User: The target is a DUF397 domain-containing protein from Nocardia: MSTWFKSTFSGGEKTCVEVAHRSDAVLIRDSKYTGRDADQPIITVPPVDWPAFLSLAAAGDSGIVNDELSLTVYASGNAVIACGETSLAYNAEEWEAFAKGIAAGEFDRL

The starting nanobody, numbered sequentially along its chain, is: QLQLVESGGGLVQPGGSLRLSCEASGFTFDEYVTYWYRQAPGKQRELVAFILDEEGISYADSVKGRFTISRDNAKNTVYLQMNSLRPEDTAIYYCVTDELYGYTAERYWGKGTPVTVSS

Computed backbone of the complex, before any changes:
């Protein structure tokens, strides 16, 4: 079972970007989800694409990461991660905390 | 109620140009990211470009310098100008948007417009 974690810049009660590292993928989900676990949308990022994704997120930039994966950062600071049929939306506070965690090296894959 | 209608596809020679249009009803583009995807027969669907606003535009490497995405808010229409077309650009092109519901998003797809590039 993958261990989900969030940025240390997210408060303990705050909703957030959650990430899990697996041997063959990096998984992203939204802590705001309240439905059935089996139905929770999860974005899967190939490990080779993870550094490029982090670089976009840390810079506050929008961009395409691979054939299916994109990041859009709105002027409001809201962000959407889209991959295939799945999109995850984050508010400005959630995204800022995620970006700060990236800058601190918290989401780097070893 | 939310609808996306693509148009402008067709048959064109290599090196030629087409402009695809995606007209929206039931919502306004200026609040949502809009994508162009394409899928050739027997191949995986691929993201071509997206636009959030004039400064929030991105392209796949395979089309950079050849394709331009734009939006006309007065016409509630997103365009994909495709220049220097190649046979490998042959595909059905889909307009896609994400409708945001608080912290979740739902993707809406148009029916697609076919583009064929052949001599």
């Amino acid at each position: 079972m993958s261990t989900w974690f969030k940025s240390t810049f997210s408060g303990g009660e705050k909703t957030c970007v959650e990430v899990a590292h697996r041997s063959d993928a990096v998984l992203i989900r939204d802590s705001k989800y309240t439905g059935r676990d089996a139905d929770q949308p999860i974005i899967t990022v190939p490990p080779v694409d993870w550094p490029a994704f982090l670089s976009l997120a840390a810079a506050g930039d929008s961009g395409i990461v691979n054939d299916e994966l994109s990041l859009t950062v709105y002027a409001s600071g809201n962000a959407v991660i889209a991959c295939g049929e799945t999109s995850l939306a984050y508010n400005a506070e959630e995204w800022e905390a995620f970006a700060k965690g990236i800058a601190a090296g918290e989401f780097d894959r070893l | 109620q939310l609808q996306l209608v693509e148009s402008g596809g067709g048959l064109v020679q290599p090196g030629g140009s087409l402009r695809l249009s995606c007209e929206a009803s039931g919502f306004t583009f200026d609040e949502y990211v809009t994508y162009w995807y394409r899928q050739a027969p027997g191949k995986q669907r691929e993201l071509v470009a997206f636009i959030l606003d004039e400064e929030g535009i991105s392209y796949a490497d395979s089309v950079k310098g050849r394709f331009t995405i734009s939006r006309d808010n007065a016409k509630n229409t997103v365009y994909l100008q495709m220049n220097s077309l190649r046979p490998e650009d042959t595909a059905i092109y889909y307009c896609v948007t994400d409708e945001l519901y608080g912290y979740t998003a739902e993707r809406y797809w148009g029916k697609g417009t076919p583009v064929t590039v052949s001599s």

Reply: Every binding outcome here is computed from predicted structures, and nothing is measured.

User: After A105T+R107V, does the nanobody bind more or less avidly?

Reply: Far less avidly, the predictions suggest. In the start, which remains the baseline, binder Ala105 rests on target Ser87, while binder Arg107 lies against target Glu85 and hydrogen-bonds to the Gly84 backbone. The variant cannot be placed reliably, and either edit could be responsible.

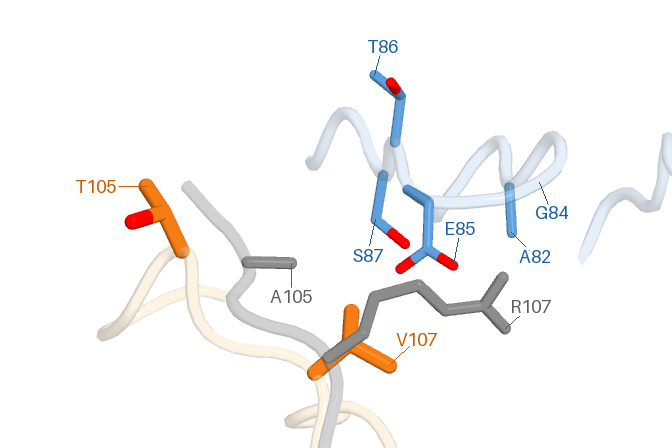
A105T+R107V is overlaid on the earlier pose near target Gly84, Glu85 and Ser87, with old side chains gray, new ones orange and target residues blue. Only one of the repeated predictions is pictured each time, with dashes for its possible hydrogen bonds; only those that persist from model to model count as bonds in the text.

User: Suppose the next step introduces Y32L+L52V. What happens to binding?

Reply: Predicted binding stays put, and so does the baseline. Binder position 32 gives up only a glancing contact with target Tyr74. The binder's Val52 still covers target Thr72 and Tyr74, so a shorter hydrophobic side chain seems sufficient there.

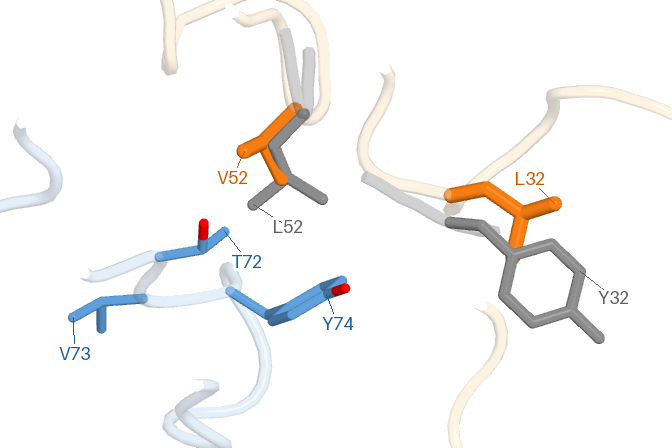
Y32L+L52V is shown beside target Thr72 and Tyr74.

User: Is G56V+S58A harmful or helpful?

Reply: Helpful, as modelled, and this becomes the baseline. Binder Val56 brushes target Ser62 and Thr72, where glycine has no lasting contact. Binder Ala58 keeps serine's place against target Gly63 and Ile64. Shedding a hydroxyl may suit that nonpolar patch, though the credit cannot be divided.

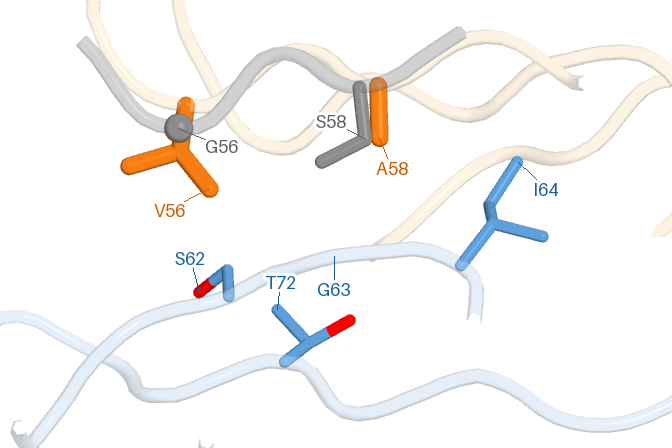
G56V+S58A is shown with target Ser62, Gly63, Ile64 and Thr72.

User: Relative to the baseline, would Y32E+L100V be expected to raise or lower binding?

Reply: Neither; computed binding is about level, so the baseline stands. Binder Glu32 only grazes target Tyr74. Shortening binder Leu100 trades target Tyr74 and Val80 for Ala89, perhaps one hydrophobic contact compensating for the others.

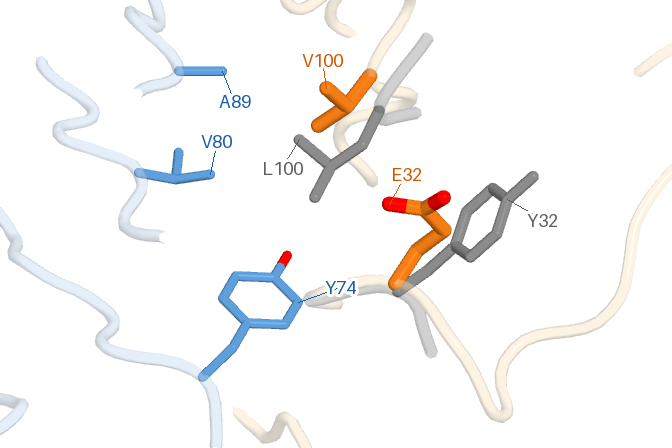
Y32E+L100V appears near target Tyr74, Val80 and Ala89.

User: Can the L52F+V56W variant out-bind the baseline?

Reply: No, it is predicted to fall far short, with no dependable bound arrangement. Binder Leu52 sits on target Thr72 and Tyr74, and binder Val56 skims target Ser62 and Thr72. Two bulky aromatics may overcrowd this surface.

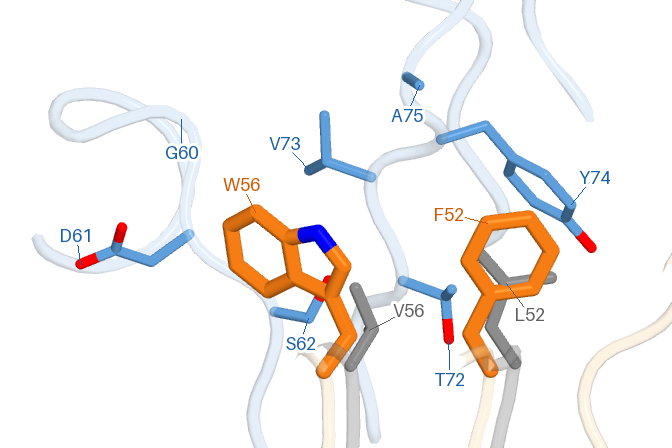
L52F+V56W is drawn with target Ser62, Thr72 and Tyr74.

User: After F50M+R107S, is binding more or less avid?

Reply: Much less avid, by prediction. Binder Phe50 spans target Ser62, Gly63, Ile64 and Ser70, and binder Arg107 runs along target Gly84 to Ser87. Flexible methionine and short serine may weaken both patches together, but the variant's placement is too uncertain to tell.

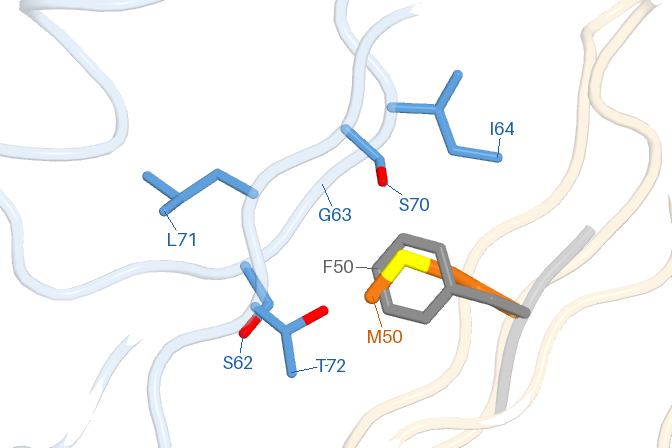
F50M is shown among target Ser62, Gly63, Ile64 and Ser70.

User: If I introduce E31Y+D98Y, what happens to binding?

Reply: Modelled binding decreases sharply. Binder position 31 grazes target Tyr74 either way. Binder Asp98 hydrogen-bonds to target Ser87, whereas its replacement merely brushes target Val80. Losing a compact hydrogen-bond acceptor is a plausible cause.

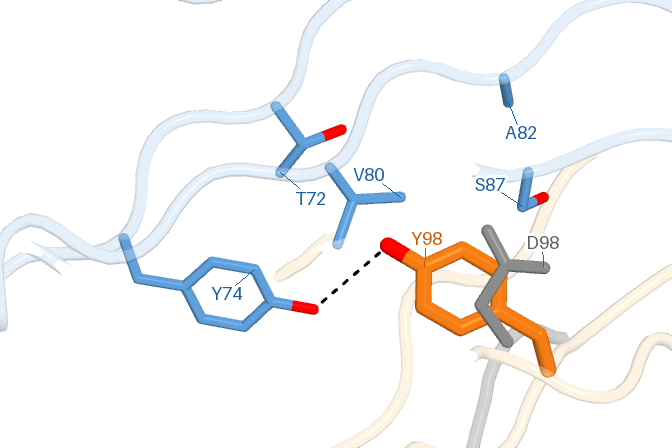
D98Y appears with target Val80, Ala82 and Ser87.

User: Does D98W+A105L help or harm?

Reply: It harms predicted binding. Binder Trp98 lies against target Ala82 and Ser87, and binder Leu105 turns alanine's light touch into packing on target Val80 and Ser87. However, the aspartate's hydrogen bond goes, and binder Tyr35 loses target Ala82. The added bulk apparently fails to repay what it displaces.

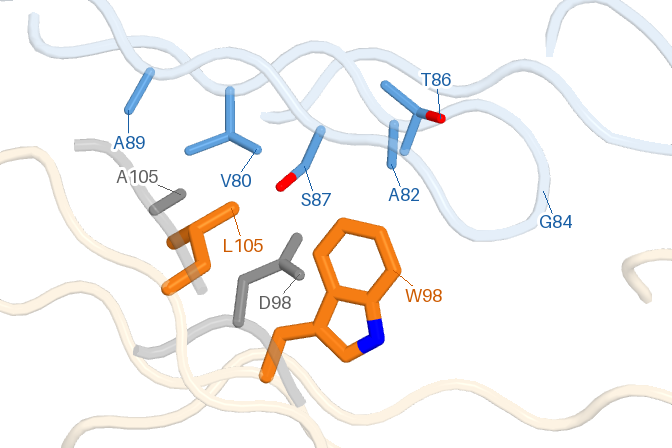
D98W+A105L is drawn beside target Val80, Ala82 and Ser87.

User: Would Y35H+D98S raise or lower binding against the baseline?

Reply: It is expected to lower it greatly. Binder position 35 swaps packing on target Ala82 for a hydrogen bond to Ser70, while binder Ser98 loses hold of target Ser87. The new polar contact seems a poor substitute for the original pair.

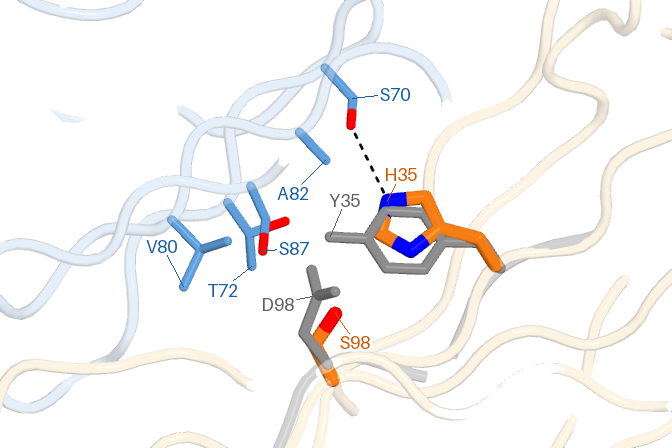
Y35H+D98S is shown near target Ser70, Ala82 and Ser87.

User: Can V56L+L100I beat the baseline?

Reply: No, it falls short in the predictions. Binder Leu56 settles more fully on target Ser62, but binder Ile100 keeps only target Val80, dropping Tyr74, and binder Leu52 loses target Thr72. Side-chain shape, beyond hydrophobicity alone, seems to matter along this strand.

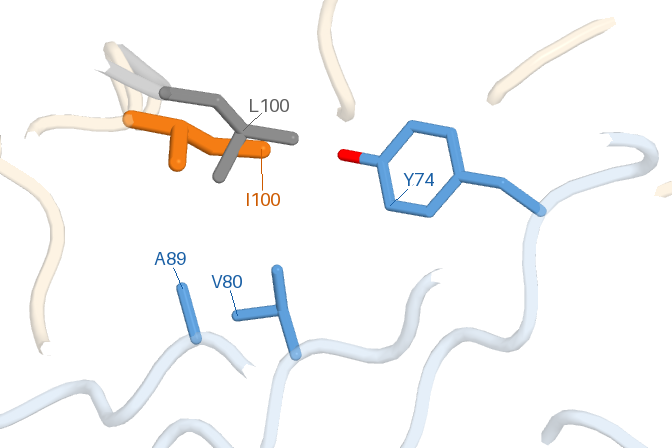
L100I appears beside target Tyr74, Val80 and Ala89.

User: With F50A+Y103E, does the nanobody bind more or less avidly?

Reply: Far less avidly, as computed, and no convincing complex emerges. Alanine removes the binder ring covering target Gly63 and Ile64, and glutamate replaces the one against target Lys32 and Asn91. Lost packing probably outweighs any attraction to the lysine.

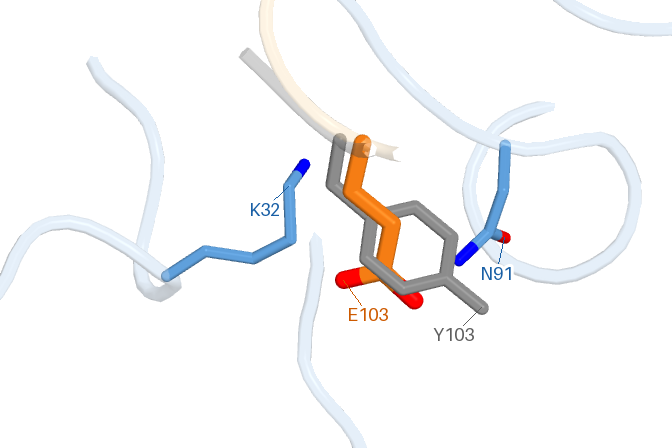
Y103E is shown with target Lys32 and Asn91.

User: What happens to binding if the next step is Y35R+L100I?

Reply: Predicted binding drops steeply. Binder Ile100 retains target Tyr74 and Val80 this time. Binder Arg35 hydrogen-bonds to target Ser70 in place of resting on Ala82, and the binder's Asp98 and Arg107 lose their respective links to target Ser87 and Glu85. A long, charged side chain may unsettle its neighbours here.

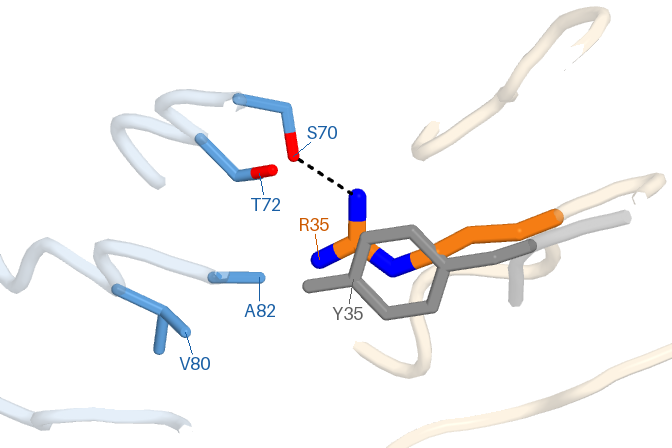
Y35R is drawn near target Ser70, Thr72 and Ala82.

User: Is F50I+L52V harmful or helpful?

Reply: Neither, the predictions indicate, so the baseline holds. Binder Ile50 keeps only target Ile64, and binder Val52 only target Tyr74. Meanwhile binder Ile57 meets target Thr72 and binder Trp109 hydrogen-bonds to target Glu85, which may offset the smaller footprint.

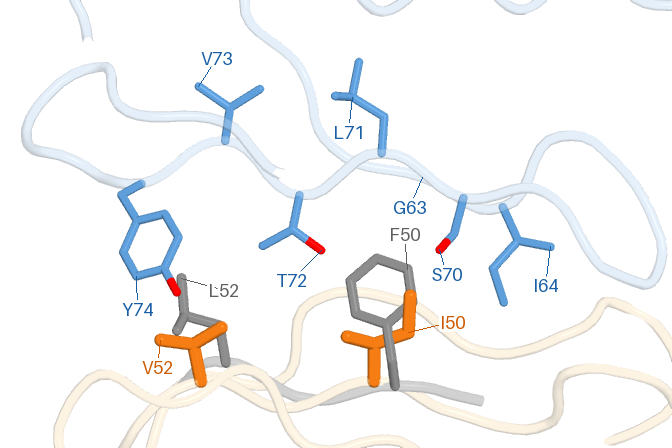
F50I+L52V appears with target Ile64, Thr72 and Tyr74.

User: Relative to the baseline, should Y35G+L52F raise or lower binding?

Reply: Lower it severely, according to the modelling, which finds no trustworthy pose. Glycine strips away the binder ring on target Ala82, while phenylalanine adds bulk by target Thr72 and Tyr74. A cavity, crowding or both could be responsible.

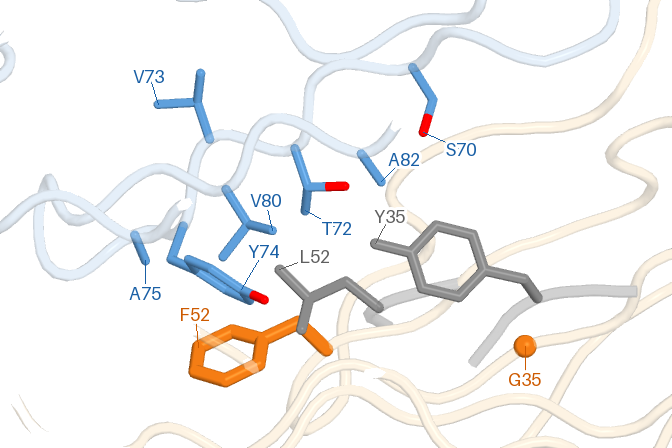
Y35G+L52F is shown near target Thr72, Tyr74 and Ala82.

User: Can the Y103G+T104Y variant out-bind the baseline?

Reply: Yes, it is predicted to, and it becomes the baseline. Beforehand, binder Tyr103 leans on target Lys32 and Asn91, and binder Thr104 hardly reaches target Ala89. Now the binder's Gly103 backbone hydrogen-bonds to target Lys32, while binder Tyr104 packs against that lysine and bonds to its backbone. Glycine's flexibility may help the relocated ring settle, though neither edit is tested alone.

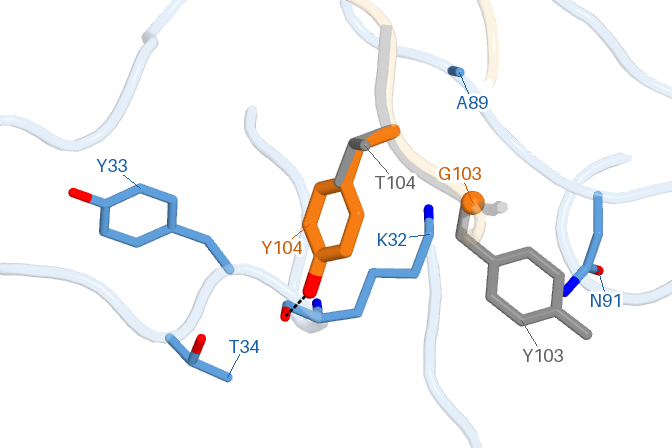
Y103G+T104Y is drawn with target Lys32, Ala89 and Asn91.

User: After E31F+F50H, is binding more or less avid?

Reply: Less avid, as modelled. Binder position 31 still only skims target Tyr74. Binder His50 keeps target Gly63 and hydrogen-bonds to Ser70, but loses Ser62 and Ile64. Despite new framework contacts, binder Arg107 also loses its packing on target Glu85 and its bond to Ser87. A polar ring may suit the isoleucine patch poorly.

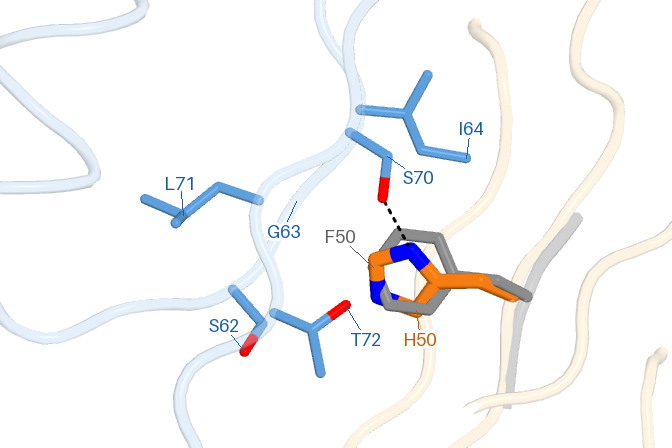
F50H appears among target Gly63, Ile64 and Ser70.

User: Say I introduce Y59E+R107N. What happens to binding?

Reply: Computed binding stays about the same, and the baseline is kept. Binder position 59 remains marginal to target Ile64. Binder Asn107 holds target Glu85 without arginine's hydrogen bonds, while binder Tyr37 gains bonds to the backbones of target Glu68 and Gly84, possibly compensating.

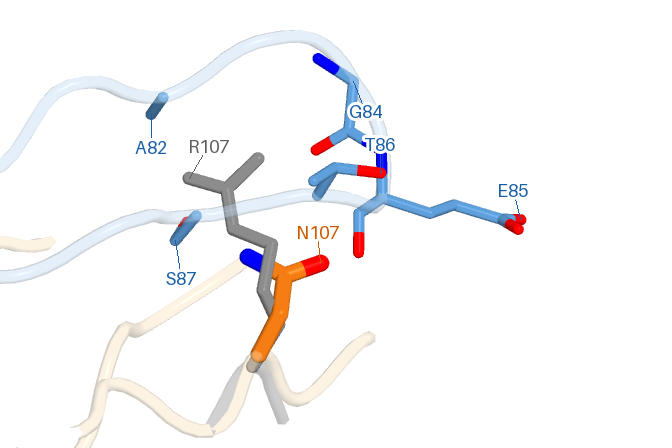
R107N is shown beside target Gly84, Glu85 and Ser87.

User: Is F29I+V33I harmful or helpful?

Reply: Helpful, by prediction, and both edits are kept. Binder Val33 touches target Thr72, whereas the longer isoleucine also reaches Tyr74 and Val80. Filling that hydrophobic space is the likeliest explanation. Binder position 29 has no stable target contact either way, although it could contribute indirectly.

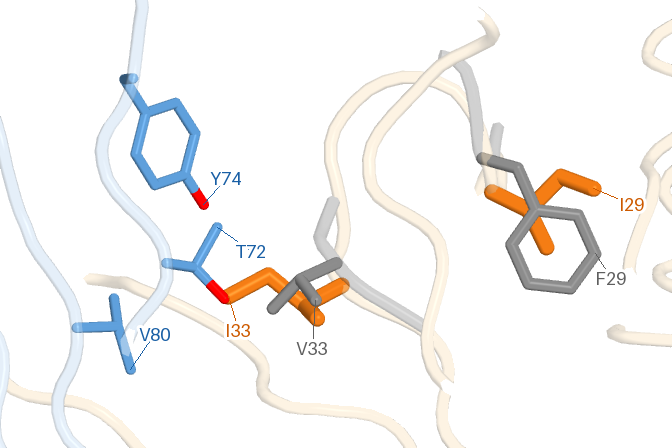
F29I+V33I is drawn with target Thr72, Tyr74 and Val80.

User: Which design is best overall?

Reply: The one carrying F29I+V33I+G56V+S58A+Y103G+T104Y has a confidently modelled interface and is predicted to bind far better than the start: QLQLVESGGGLVQPGGSLRLSCEASGFTIDEYITYWYRQAPGKQRELVAFILDEEVIAYADSVKGRFTISRDNAKNTVYLQMNSLRPEDTAIYYCVTDELYGGYAERYWGKGTPVTVSS

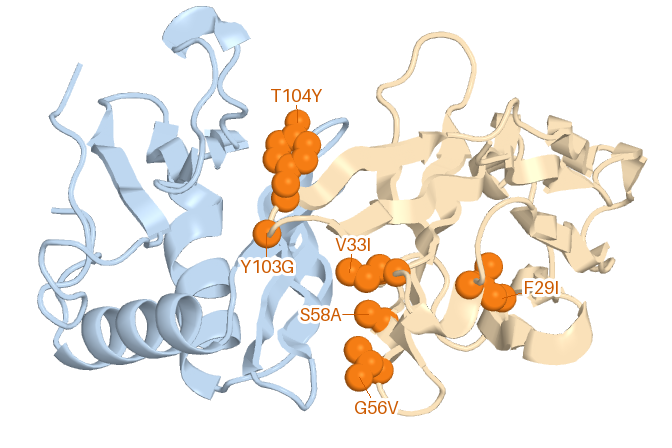
The final complex shows the target in pale blue, the binder in pale orange and the side chains that differ from the start as orange spheres.

User: What does this target want from a binder?

Reply: The predictions favor closely fitting hydrophobic cover over its strands. That means binder Ile33, Leu52 and Leu100 around target Thr72, Tyr74 and Val80, binder Tyr35 on target Ala82, and binder Phe50 and Ala58 over target Gly63 and Ile64. Isoleucine at binder position 50 and valine at 52 or 100 appear tolerated. Binder Val56 and the Gly103–Tyr104 pair also accompany gains, although the pair's contacts with target Lys32 are not prominent in the final complex.

Among polar contacts, they favor binder Asp98 bonding to target Ser87. The best design also keeps binder Arg45 salt-bridged to target Glu85, binder Leu47 paired backbone to backbone with target Asp67, and binder Arg107 and Trp109 against target Glu85, with asparagine apparently acceptable at 107.

On the binder, they disfavor replacing Tyr35 or Asp98, phenylalanine at 52, residues larger than valine at 56, methionine, alanine or histidine at 50, and valine or serine at 107. Each of these cautions is inferred from paired edits.